The target is the S1 motif domain of rRNA biogenesis protein RRP5 from Arabidopsis thaliana.

Target sequence: GSIVSGIIDTITSQAVIVRVKSKSVVKGTISAEHLADHHEQAKLIMSLLRPGYELDKLLVLDIEGNNMALSSK

Starting binder sequence: PSRADLAREFEGKVREARRLISKLDPASVPGHLKLLKYNQKIFAEAKTKRQQLSILNLMDLLFSALRQQIARYRAARAAAGLPPN

In silico complex, binder last:
């Protein structure tokens, strides 16, 4: 339920990996399905994102150790 | 907010997106316009407030990416001795 910001670390074909700003040891994963409701939208967005970009207002869906599942939806 | 309220908000976001896209490296403009056009299509087809809100949130993500791409482009121009965009 929390809201966090992250700095993009890695972009893959299936997910955007961010370093969570408030806890830099913590990595977050935004899977393509949590970027957009439509696959084509998610694909286009991922093609425009770059490492080092800040993403705000990411909803924490789940936490396992130093890993968070995140949504930008 | 009503669906009409959300549609007005979306139109505002479209205008802002176009303004930001105009500041990009020209080579990047077609890809962003394609995404914007697709988002407009999907918003027009949305049947629920939830679907509309999802697209509004997507526009906010797009703004974040656009502002950072503009900043990087401006920095690259400065490094090359060119005037700001």
């Amino acid at each position: 339920g929390s809201i966090v910001s992250g700095i993009i670390d890695t972009i893959t074909s299936q997910a955007v990996i961010v370093r969570v700003k408030s806890k830099s040891v913590v990595k977050g994963t935004i899977s393509a399905e949590h970027l957009a409701d439509h696959h084509e939208q998610a694909k286009l967005i991922m093609s425009l994102l770059r490492p080092g970009y800040e993403l705000d207002k990411l909803l924490v869906l789940d936490i396992e150790g130093n890993n968070m599942a995140l949504s930008s939806k | 907010p009503s669906r009409a309220d959300l549609a007005r908000e979306f139109e505002g976001k479209v205008r802002e997106a176009r303004r930001l896209i105009s500041k990009l490296d020209p080579a990047s403009v077609p890809g962003h316009l394609k995404l914007l056009k697709y988002n407009q299509k999907i918003f027009a087809e949305a049947k629920t407030k939830r679907q509309q809100l999802s697209i509004l949130n997507l526009m906010d993500l797009l703004f974040s990416a656009l502002r950072q791409q503009i900043a990087r482009y401006r920095a690259a121009r400065a490094a090359a001795g060119l005037p700001p965009n």

All structures and binding changes described here are computational predictions, not experimental observations.

## Trial 1: S54R and N57W

Together, S54R and N57W are expected to hurt binding badly. In the starting design, which is the first baseline, Ser54 on binder helix 3 hydrogen-bonds to target Asp37, while nearby Asn57 only grazes target Ser72 and Lys73. The model cannot place the edited binder reliably. Two much larger side chains may crowd this region, but their effects cannot be separated here.

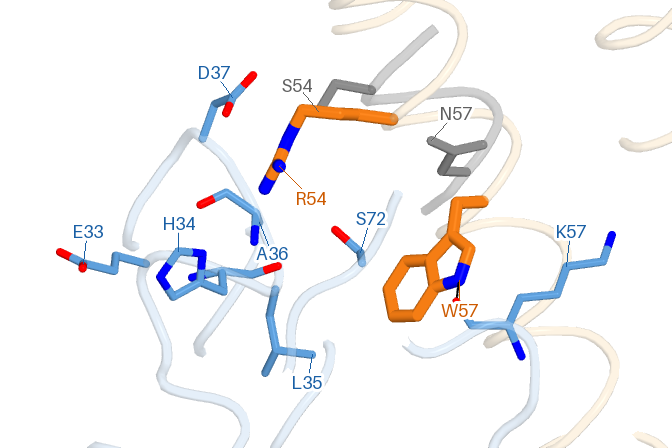
S54R and N57W near target Asp37, Lys57 and Ser72, with old side chains in gray, new ones in orange and target residues in blue. Dashes in these pictures mark polar contacts in a single prediction; only those that persist from model to model count as bonds in the text.

## Trial 2: N57W

With N57W alone, the design is far less likely to bind than the baseline, by the model. Again no dependable complex emerges, so tryptophan is enough to do the damage. The slight contact made by the binder's Asn57 apparently does not mean there is room for a bulky ring.

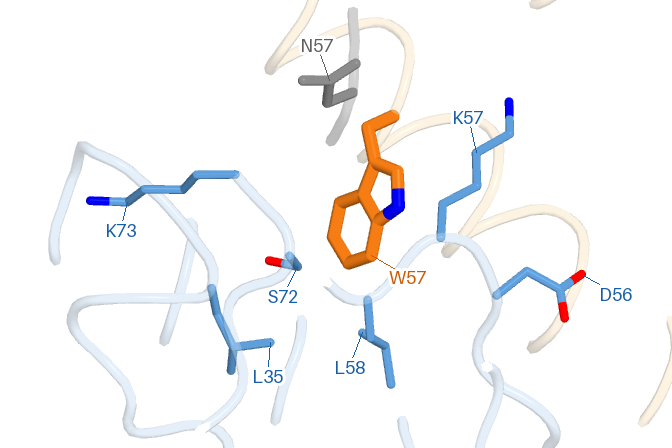
N57W beside target Lys57, Ser72 and Lys73.

## Trial 3: N39R

N39R, on binder helix 2, is expected to hurt severely. Asn39 forms a hydrogen bond with target Gln41, whereas the arginine variant has no trustworthy bound arrangement. A short, neutral amide plausibly meets Gln41 at a distance that a long, charged side chain overshoots.

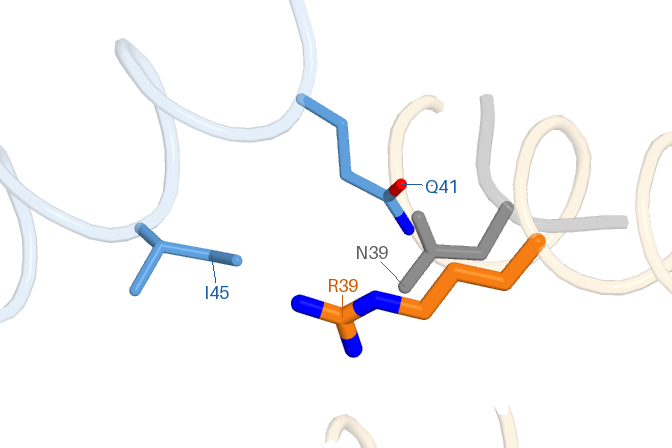
N39R with target Gln41 and Ile45.

## Trial 4: L35N and N57W

By the model, pairing L35N with N57W makes binding much less likely. Leu35, on binder helix 2, normally rests against target Leu44, and the variant is too uncertainly placed to show what replaces that contact. Since N57W is so damaging alone, little can be inferred about asparagine at position 35.

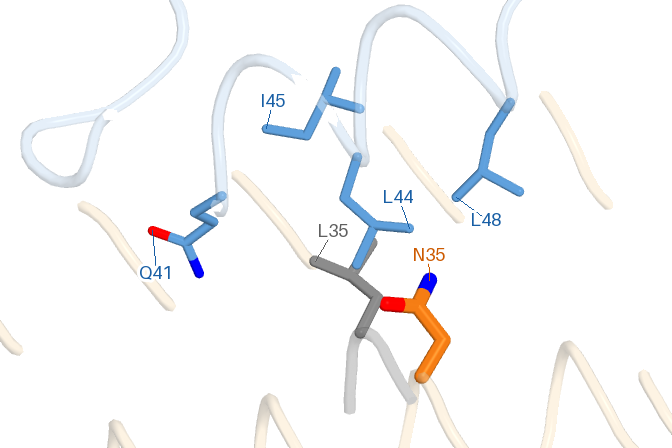
L35N near target Gln41, Leu44 and Leu48.

## Trial 5: N57W and L61M

The combination of N57W and L61M is expected to hurt greatly. Leu61, on binder helix 3, makes hydrophobic contact with target Ile45 and Leu55. A more flexible methionine there does not restore a credible complex in the presence of tryptophan, and its own effect remains unknown.

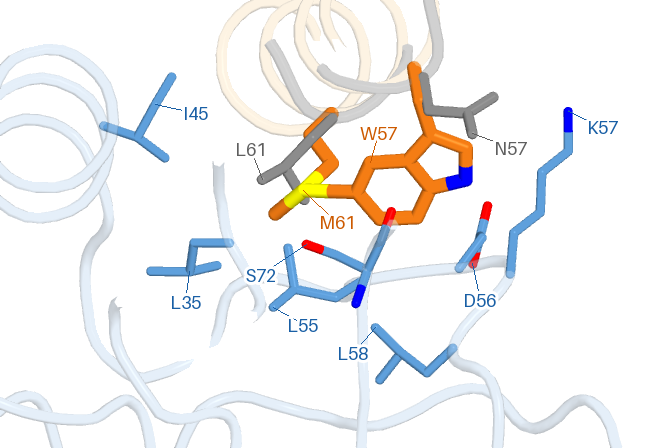
L61M and N57W among target Ile45, Leu55, Lys57 and Ser72.

## Trial 6: L58V

L58V makes the design far more likely to bind, by the model. Leu58, on binder helix 3, lies against target Ala36, Gln41 and Ile45, and valine keeps the first two contacts. Helix 2 also engages more fully: binder Lys34 meets target Leu44, and binder Leu35 and Ile42 reach target Gln41. Meanwhile, binder Gln69 loses its hydrogen bond to the target's Leu48 backbone and its packing against Tyr53.

A smaller hydrophobic side chain may let the two helices settle better around Gln41. This variant becomes the baseline.

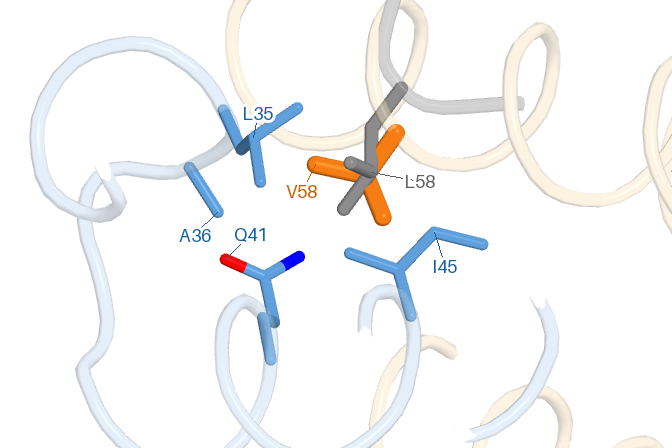
L58V facing target Ala36, Gln41 and Ile45.

## Trial 7: N57L and V58S

N57L with V58S is expected to hurt substantially. The new Leu57 leans on target Lys73, and Ser58 trades valine's packing against target Ala36 and Gln41 for a hydrogen bond to Gln41. Binder Ile42 also loses touch with Gln41. A hydroxyl may be a poor substitute for nonpolar packing here, although the leucine could share the blame.

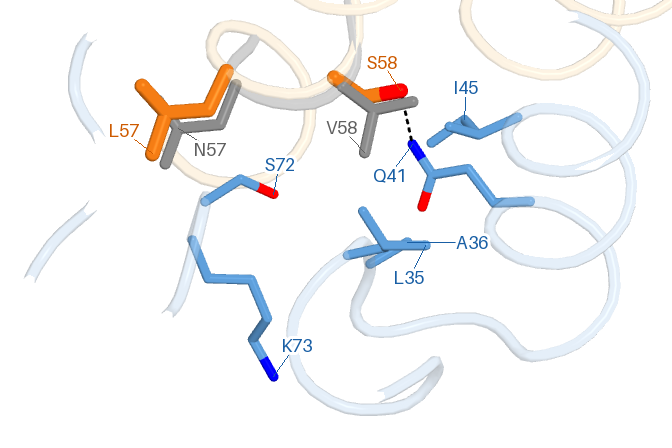
V58S and N57L with target Ala36, Gln41 and Lys73.

## Trial 8: V58L and R72Y

Carrying V58L and R72Y, the design is much less likely to bind, by the model. The restored leucine again touches target Ala36, Gln41 and Ile45. Further along helix 3, Arg72 hydrogen-bonds to the backbone of target Pro51 and lies against Tyr53, whereas tyrosine finds no lasting partner. Gains elsewhere, including a salt bridge from binder Asp60 to target Lys57, do not compensate. Undoing L58V could account for the decline, leaving the cost of R72Y uncertain.

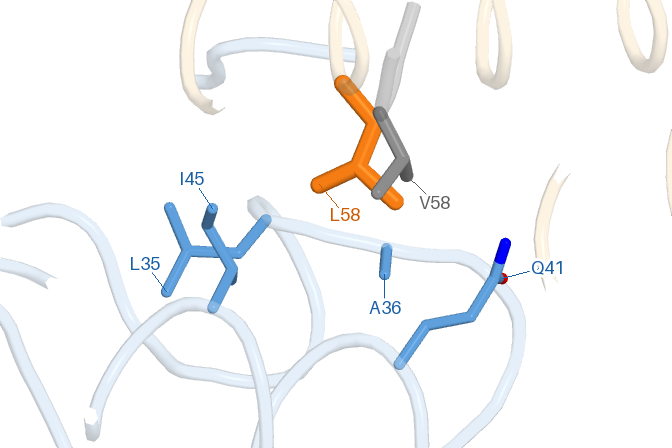
V58L next to target Ala36, Gln41 and Ile45.

## Trial 9: R72T

R72T is expected to make little difference. Threonine keeps neither of the arginine's contacts with target Pro51 and Tyr53, which suggests that these interactions contribute little overall. The baseline retains Arg72.

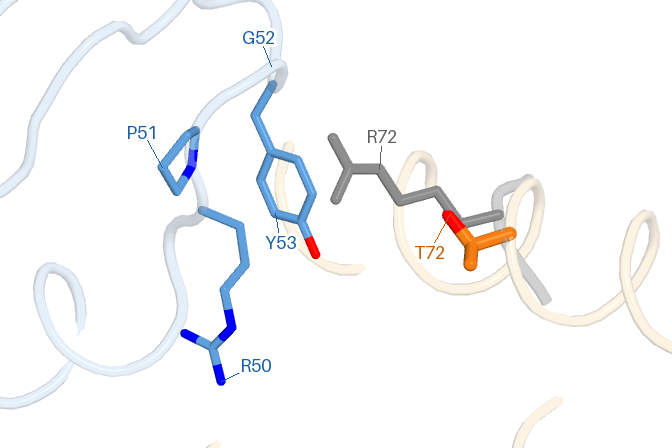
R72T near target Pro51 and Tyr53.

## Trial 10: Y38Q

By the model, Y38Q leaves the design far less likely to bind. Tyr38, on binder helix 2, covers target Glu40 and Gln41, but glutamine reaches only Gln41. Binder Leu35 also loses its contact with Gln41, although Val58 gains one with target Ile45. The broad aromatic ring probably supplies a packing surface that a flexible amide cannot.

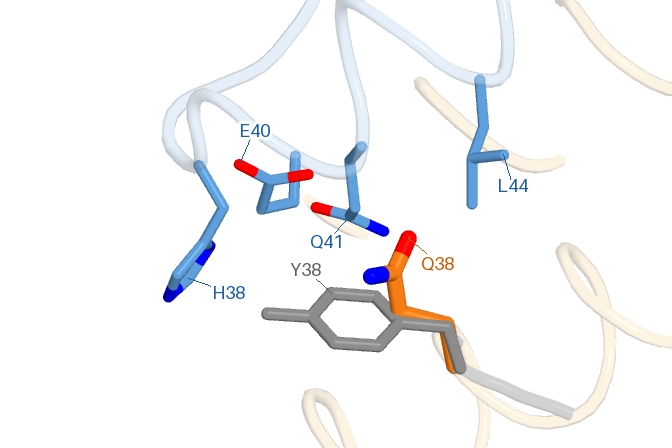
Y38Q beside target Glu40, Gln41 and Leu44.

## Trial 11: Q69I

Q69I, on binder helix 3, is expected to hurt. Both side chains merely brush target Tyr53, but with isoleucine the neighbouring Gln68 loses its hydrogen bond to the backbone of target Glu54. A branched hydrophobic residue may disturb the local fit, at a cost that a new salt bridge between binder Asp60 and target Lys57 does not offset.

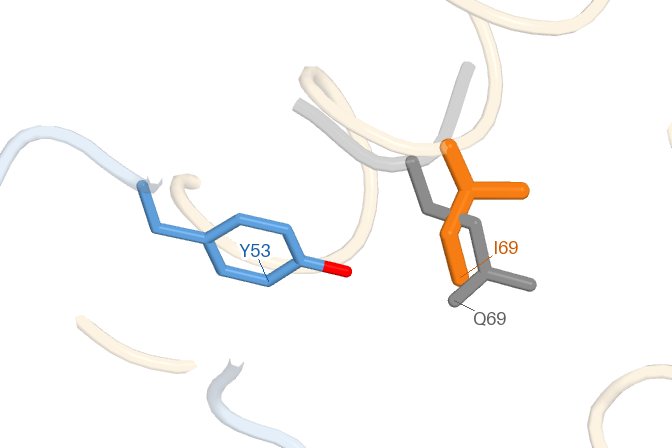
Q69I with target Tyr53.

## Trial 12: L35A and Q69A

Made together, L35A and Q69A are expected to help. Binder Leu35 contacts target Gln41, Leu44, Ile45 and Leu48, while alanine only skims the two leucines. Position 69 stays in marginal contact with target Tyr53. The gains appear elsewhere, as binder Tyr38 reaches target Leu44 and binder Leu62 reaches target Ile45. Trimming side chains may let their neighbours pack better, though neither edit can be credited alone. Both pass into the baseline.

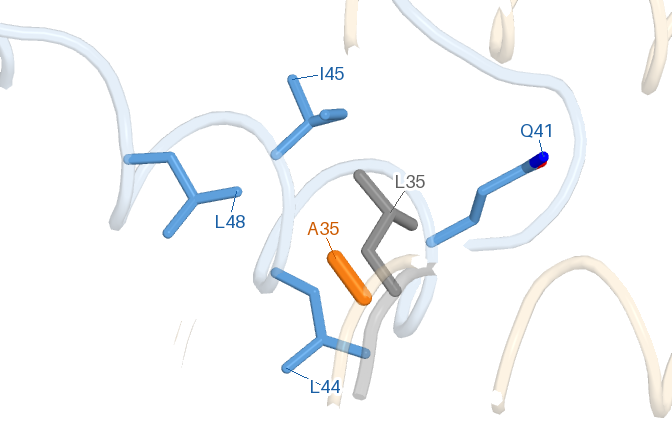
L35A opposite target Gln41, Leu44, Ile45 and Leu48.

## Trial 13: K23Q

With K23Q, the design is about as likely to bind as the baseline, by the model. Position 23 lies on binder helix 1, where neither residue holds a persistent contact with the target. The edit is not kept.

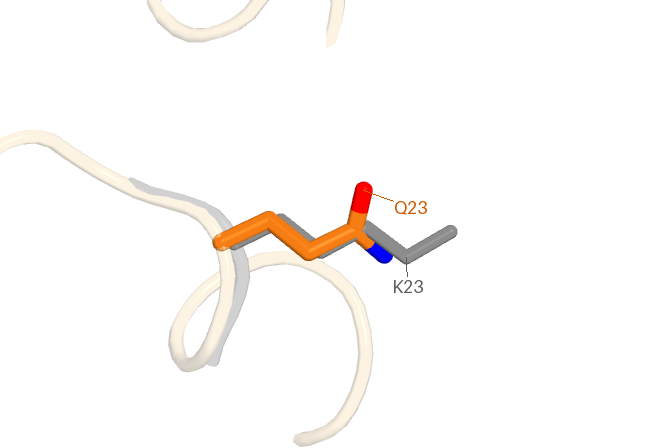
K23Q, with no target residue close enough to be drawn.

## Trial 14: H32P and A69D

H32P and A69D are jointly expected to leave binding essentially unchanged. On binder helix 2, proline preserves the histidine's contact with target Leu48. Asp69 both hydrogen-bonds to and presses against target Tyr53, but binder Arg72 loses its bond to the Pro51 backbone and moves against target Arg50, a like charge. These effects may cancel, and neither edit is carried forward.

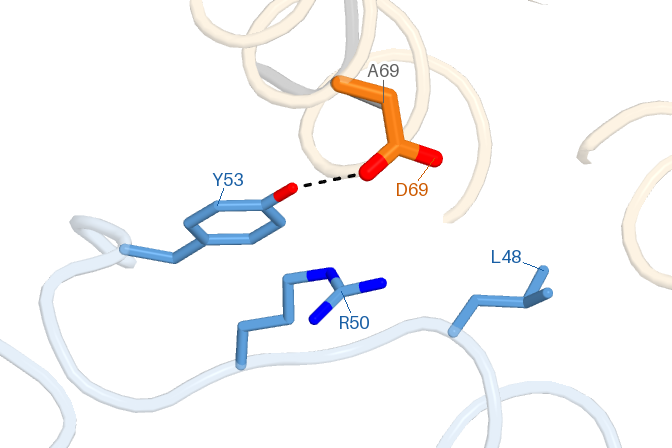
A69D near target Leu48, Arg50 and Tyr53.

## Trial 15: H32V and A65I

By the model, H32V with A65I makes binding more likely. Val32 maintains the contact with target Leu48. On binder helix 3, Ala65 scarcely reaches target Leu48, Leu49 and Tyr53, whereas isoleucine nestles against Ile45, Leu48 and Leu49, and binder Leu62 gives up its contact with Ile45. Fuller coverage of this hydrophobic patch is a plausible explanation, but the edits are not tested separately. Both join the baseline.

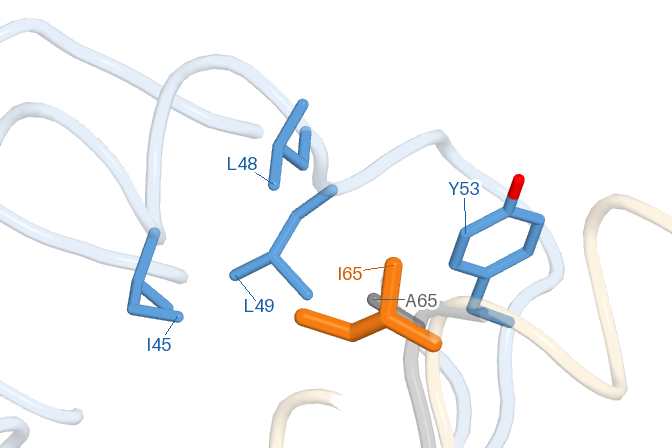
A65I among target Ile45, Leu48, Leu49 and Tyr53.

## Trial 16: Y38F and A69L

The pair Y38F and A69L is expected to hurt. Phenylalanine retains the tyrosine's contacts with target Glu40, Gln41 and Leu44 and adds target His38. Leu69 lies more fully against target Tyr53 than alanine does, but binder Gln68 stops packing against target Glu54. That disturbance recalls Q69I and may reflect hydrophobic bulk at position 69, although the missing tyrosine hydroxyl could also matter. The baseline stands.

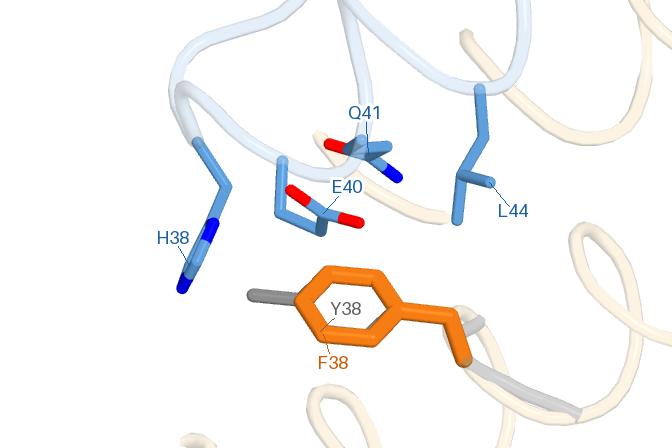
Y38F with target His38, Glu40, Gln41 and Leu44.

## The best design and what the target favors

The best design is that of trial 15, which carries H32V, L35A, L58V, A65I and Q69A. It has a confidently predicted interface and is far more likely to bind than the start, by the model.

Final binder sequence: PSRADLAREFEGKVREARRLISKLDPASVPGVLKALKYNQKIFAEAKTKRQQLSILNVMDLLFSILRQAIARYRAARAAAGLPPN

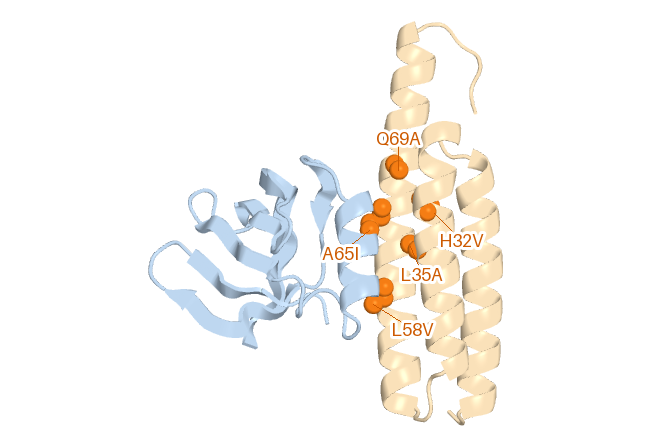
The whole final complex, with the target in pale blue, the binder in pale orange and side chains that differ from the start as orange spheres.

The predictions favor a binder whose helices 2 and 3 fit closely around the target helix bearing Gln41, Leu44, Ile45 and Leu48. The clearest preferences on the binder are a compact hydrophobic valine at 58, tyrosine rather than glutamine at 38, and a short hydrogen-bonding asparagine rather than arginine at 39. Binder Val32, Leu61 and Ile65 cover the hydrophobic patch of target Ile45, Leu48 and Leu49. Support for Val32 and Ile65, as for the alanines at 35 and 69, comes only from paired edits.

Around this core, binder Ser54 and Gln68 keep hydrogen bonds to target Asp37 and the Glu54 backbone, while Arg72 appears dispensable. The predictions argue against tryptophan at 57, leucine and possibly serine at 58, and bulky hydrophobic residues at 69. Overall, they favor side chains sized to let both helices settle against the target, even where a larger one would touch more of it.